A glutamate on a helix of the target, an antibiotic biosynthesis monooxygenase from Pseudomonadota, sits against the backbone of the starting nanobody's CDR2 loop. Every structure described here, and every gain, loss or lack of change in binding, comes from calculation rather than experiment.

Target sequence: MLIILGYVHVEPSVLRQFKDDMKLLANSVRAREGNISYDVAVQDCLAGKLLISERWENQIALSAHLESAETVAFIDRWQNSMKGEILKYDVFNERGLMEL

Starting nanobody, numbered sequentially: QVQLVETGGGLVQAGGSLRLSCAASGSTSSIISMGWFRQAPGKEREFVATIGFALGGIYYADSVKGRFTISRDNGKNMVYLQMHSLKPEDTAIYYCAALVNTGPSSGGLTLYWGQGTQVTVSS

That glutamate, Glu67, hydrogen-bonds to the backbone of the binder's Phe53, Ala54 and Leu55. Framework and CDR3 side chains cover the target's helical Ala69, Val72, Ile75 and Asp76, while CDR3 also reaches a strand running through Gly84 and Leu87. Each mutant is compared with the working design, the best so far, initially this starting sequence.

## Y59F + P104K + L111D

The binder's Tyr59 rests on the target's Ser68 and Ala69, Pro104 on Leu87, and Leu111 on Val72 and Asp76. Predicted binding is far weaker, and no reliable pose emerges. Aspartate would replace a hydrophobic contact with a negative charge beside Asp76, although the other swaps may share responsibility.

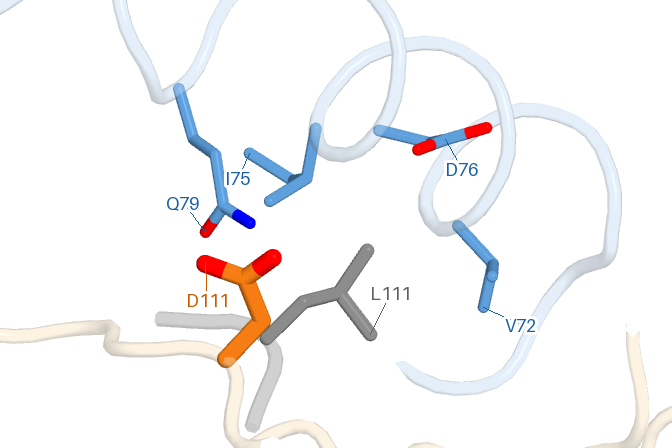
L111D laid onto the earlier pose near Val72, Ile75, Asp76 and Gln79, with the old side chain gray, the new orange and target residues blue. In every panel, a dashed line is a polar contact in that particular model; the description keeps to bonds found in a majority of the models.

## G52E

Gly52 in CDR2 only grazes the target's Glu67. With glutamate here, predicted binding is much weaker. The pose becomes uncertain, plausibly because the side chain crowds the loop and brings like charges together.

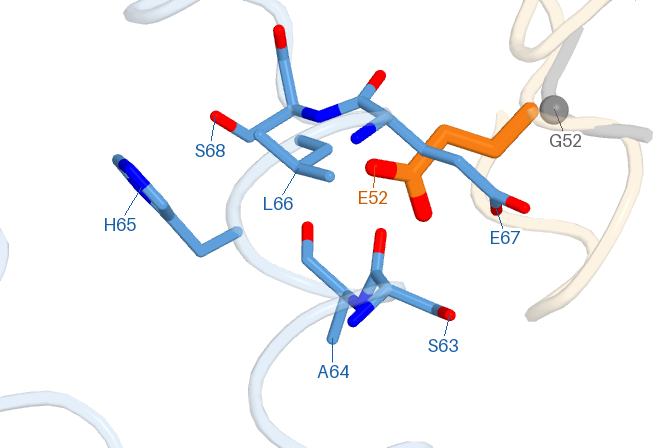
G52E laid onto the earlier pose beside target residues Ser63 to Ser68.

## L99S

Leu99 in CDR3 lies against the target's Ile75. Serine makes predicted binding far weaker, leaving no dependable pose. A small polar residue probably cannot cover this hydrophobic surface.

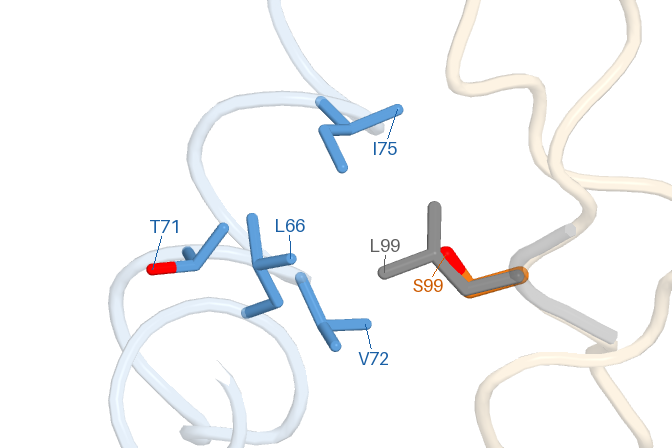
L99S with the target's Leu66, Thr71, Val72 and Ile75.

## S105T

Ser105 in CDR3 brushes the target's Gly84. Predicted binding is essentially unchanged. Threonine makes the same faint contact, so its extra methyl group appears to add little.

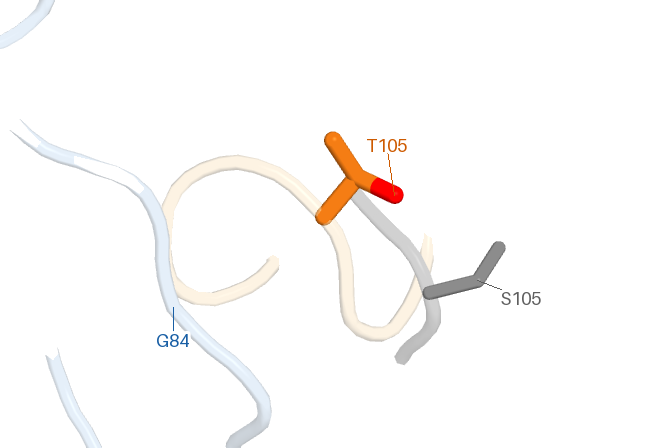
S105T near the target's Gly84, with the old binder laid onto the new pose.

## S29D

Ser29 in CDR1 has no consistent contact with the target. The mutant is predicted to bind about as well. Aspartate also stays clear, presumably leaving its charge in solvent.

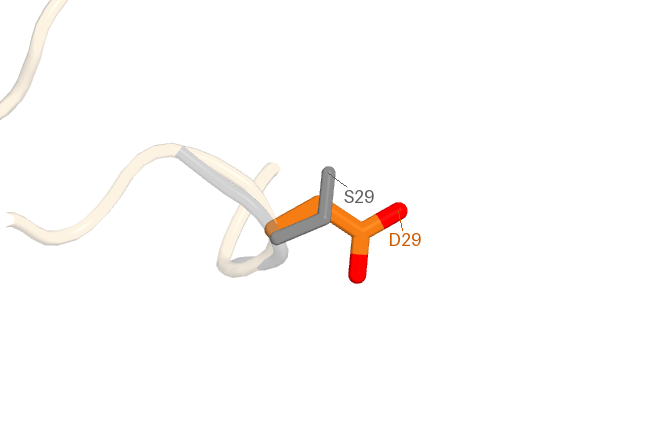
S29D, with no target residue near enough to draw.

## T50L + Y59T + L111Y

The binder's Thr50 and Leu111 both touch the target's Val72, and Tyr59 covers Ser68 and Ala69. Much weaker binding is predicted, with no trustworthy pose. Larger residues may crowd Val72 while threonine uncovers Ala69, but these effects cannot be separated.

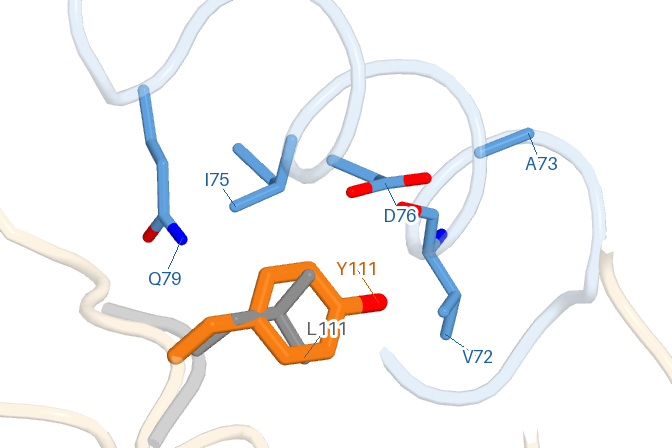
L111Y laid onto the earlier pose near the target's Val72, Ala73, Ile75, Asp76 and Gln79.

## S106D

Ser106 in CDR3 lies at the edge of the target's Gly84. Predicted binding holds roughly level. Aspartate is just as peripheral, which probably explains why its charge is tolerated.

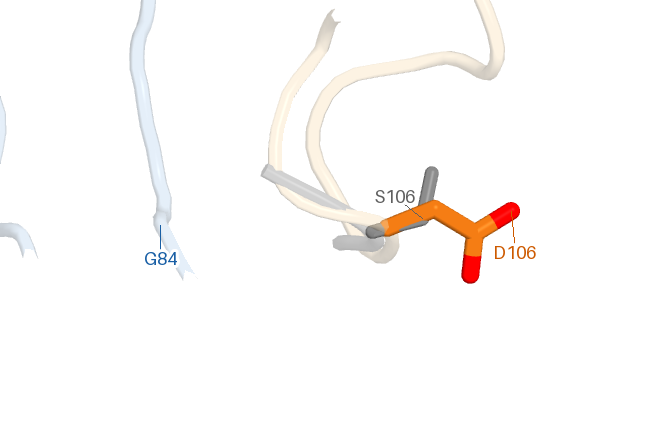
S106D beside the target's Gly84.

## L109F + T110R

In CDR3, Leu109 presses on the target's Ile75 and Thr110 skims Gln79. The pair leaves predicted binding far weaker and the pose unresolved. Phenylalanine is still hydrophobic, so its shape may be the difficulty, or else the bulk and charge of arginine.

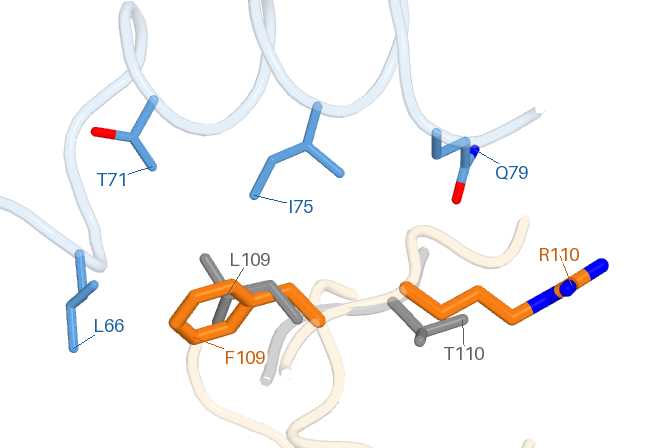
L109F + T110R with the target's Leu66, Thr71, Ile75 and Gln79.

## S33N

Ser33 in CDR1 makes only glancing contact with the target's Val72. Predicted binding is much weaker with asparagine, and no convincing pose is found. So faint a contact does not explain the loss, though there may be no room for a larger polar group.

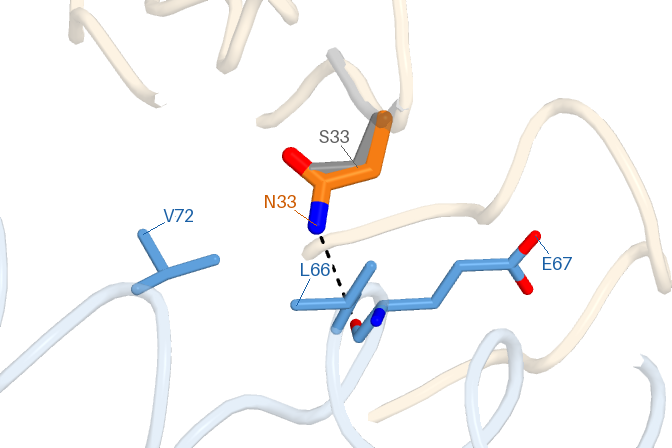
S33N with the target's Leu66, Glu67 and Val72.

## I32W + G52R

The binder's Ile32 sits on the target's Leu66 and Glu67, with Gly52 just touching the latter. This mutant has far weaker predicted binding and no settled pose. Both charges have now fared badly at position 52, which suggests a shortage of space, although tryptophan could be disruptive by itself.

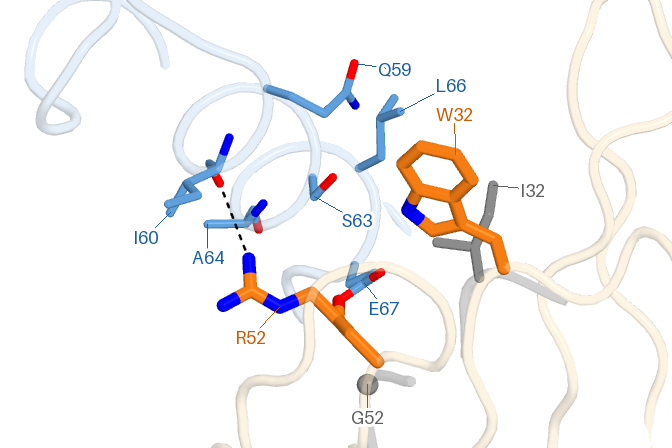
I32W + G52R with the target's Gln59, Ile60, Ser63, Ala64, Leu66 and Glu67.

## G57S + N101P + S106R

Gly57 in CDR2 grazes the target's Glu67; in CDR3, Asn101 makes no lasting contact and Ser106 brushes Gly84. Predicted binding is stronger, and all three swaps enter the working design.

Ser57 hydrogen-bonds to Glu67, whose carboxylate is a natural partner for a hydroxyl. Pro101 stays off the target but might stiffen CDR3. Arg106 lightly touches the target's Leu87, while the binder's Pro104 loses its hold there. The new hydrogen bond is an appealing explanation, but no mutant isolates it.

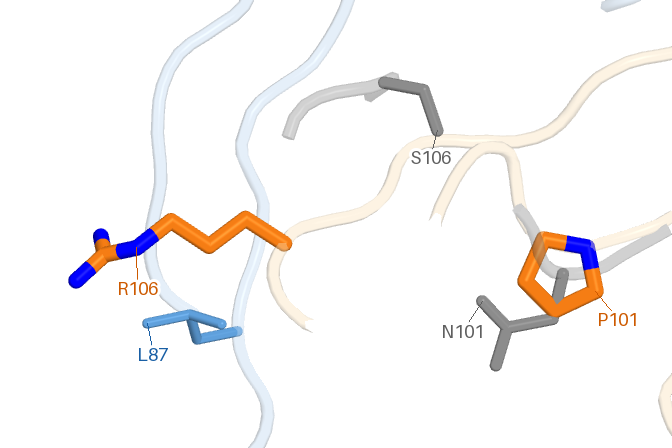
S106R and N101P with the target's Leu87, the old binder laid onto the new pose.

## G56P

Gly56 in CDR2 is marginally in contact with the target's Glu67. Proline makes predicted binding much weaker. It has no steady contact of its own, and neighboring Leu55 stops packing against the target's Ser63 and Glu67. The loop probably needs a backbone shape that glycine permits and proline's ring prevents.

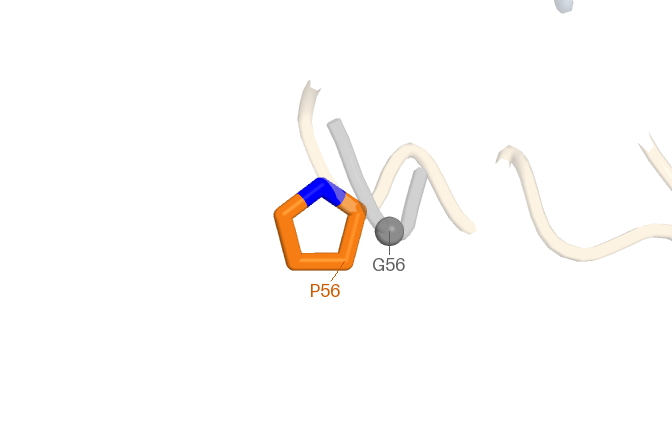
G56P, with no target residue within drawing range.

## S105T + T110A

The binder's Ser105 now skims the target's Leu87, and Thr110 skims Ile75 and Gln79. Stronger binding is predicted, so both swaps are kept. Thr105 lightly touches Glu85 as well as Leu87, while Ala110 retains the same faint contacts, which hardly explains the gain. S105T alone was neutral, but in a different CDR3 background, so the credit cannot safely go to alanine.

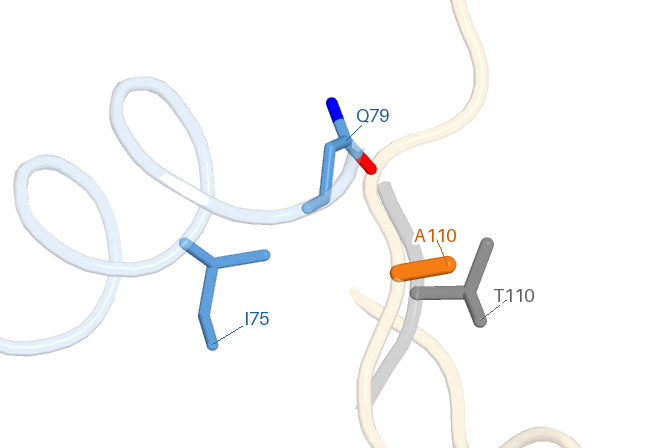
T110A with the target's Ile75 and Gln79.

## T105R

Thr105 in CDR3 only brushes the target's Glu85 and Leu87. Predicted binding is stronger with arginine, which joins the working design. Arg105 packs against Leu87, probably using the hydrocarbon stretch of its long side chain. No salt bridge to Glu85 appears, so reach is a better supported explanation than charge.

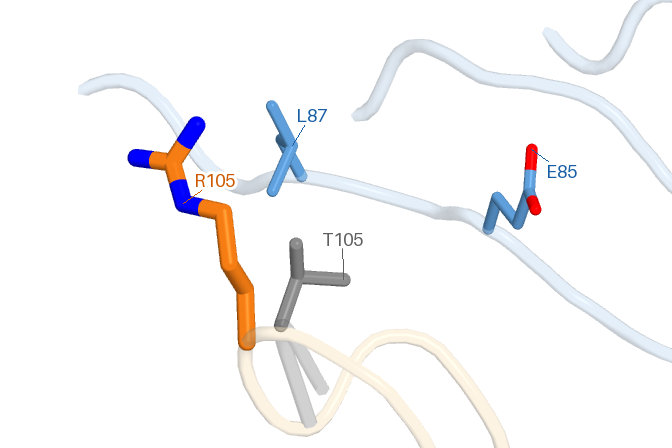
T105R with the target's Glu85 and Leu87.

## S33D + S57D

The binder's Ser33 lies at the margin of the target's Val72, and Ser57 hydrogen-bonds to Glu67. Together the aspartates give far weaker predicted binding and no credible pose. Asp57 would replace a hydrogen-bond donor with a charge that repels Glu67. Asp33 resembles the poorly tolerated asparagine in size, so either swap could suffice.

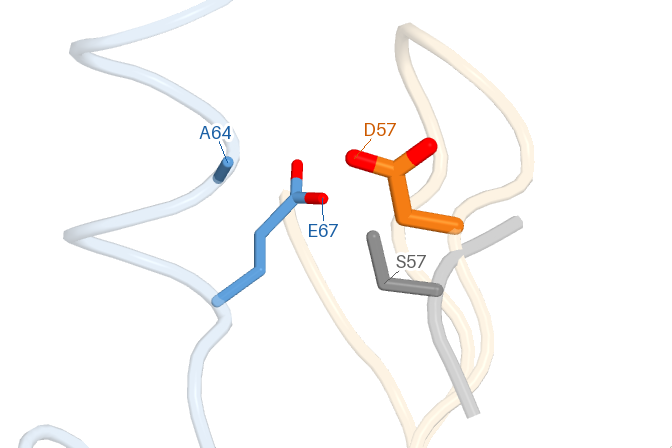
S57D with the target's Ala64 and Glu67.

## L55K + R105W + L111N

The binder's Leu55 spans the target's Ile60, Ser63, Ala64 and Glu67. Arg105 rests on Leu87, and Leu111 on Val72, Ile75 and Asp76. Predicted binding is much weaker, and the working design stands.

Lys55 keeps its backbone hydrogen bond but packs only on Ile60 and Ala64, and Phe53 loses its bond to Glu67. Asn111 retains just the backbone bond to Gln79. Trp105 spreads over the target's Met82 to Ile86 and hydrogen-bonds to the Met82 backbone. Arg106 packs on Leu87 and takes over the backbone bond to Ile86 that Gly107 had been making. The added strand contacts apparently cannot offset the losses on the helices, though no swap is tested alone.

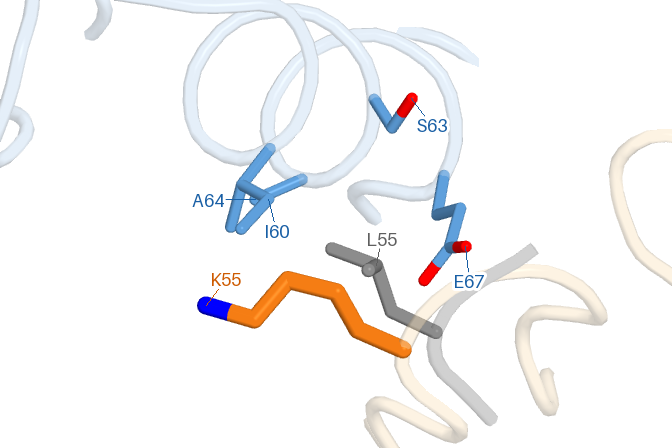
L55K with the target's Ile60, Ser63, Ala64 and Glu67.

## The resulting design

The best design carries G57S + N101P + S105R + S106R + T110A. Its predicted binding is far stronger than the starting nanobody's, and its interface is modelled with confidence.

Final sequence: QVQLVETGGGLVQAGGSLRLSCAASGSTSSIISMGWFRQAPGKEREFVATIGFALGSIYYADSVKGRFTISRDNGKNMVYLQMHSLKPEDTAIYYCAALVPTGPRRGGLALYWGQGTQVTVSS

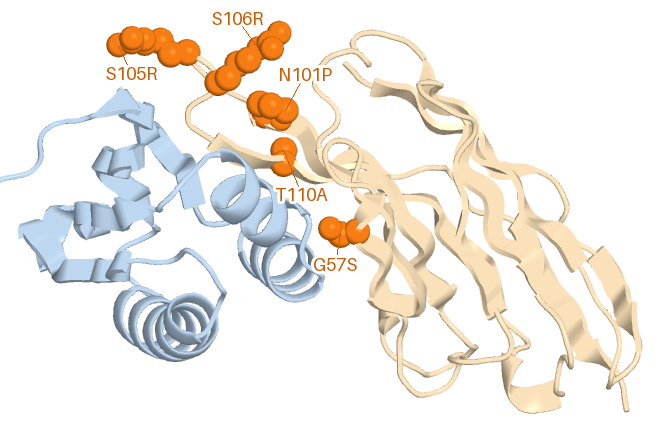
The final complex, target pale blue and binder pale orange, with side chains that differ from the start as orange spheres.

## What the target asks of a binder

Around the target's Glu67, the predictions favor a compact CDR2 that offers backbone hydrogen bonds from residues 53 to 55, with leucine at 55, glycines at 52 and 56, and a small donor such as serine at 57. In CDR1 they favor keeping Ile32 against the target's Leu66 and a small serine at 33.

Over the target's Val72 and Ile75 they favor aliphatic cover from Leu99, Leu109 and Leu111, with the binder's Phe47 and Tyr59 on Ala69. The framework's Phe37, Trp113 and salt-bridging Arg45 meet the target's Asp76, though none was varied. At the strand, the predictions favor a long side chain at binder position 105, such as arginine, to reach Leu87, alongside the backbone bond from Gly107 to Ile86.

Peripheral binder positions 29 and 106 tolerate charge. Elsewhere the predictions argue against acidic residues near the target's Glu67 or Asp76, added bulk at binder positions 33 and 52, proline at 56, and polar replacements for the leucines that cover the helices.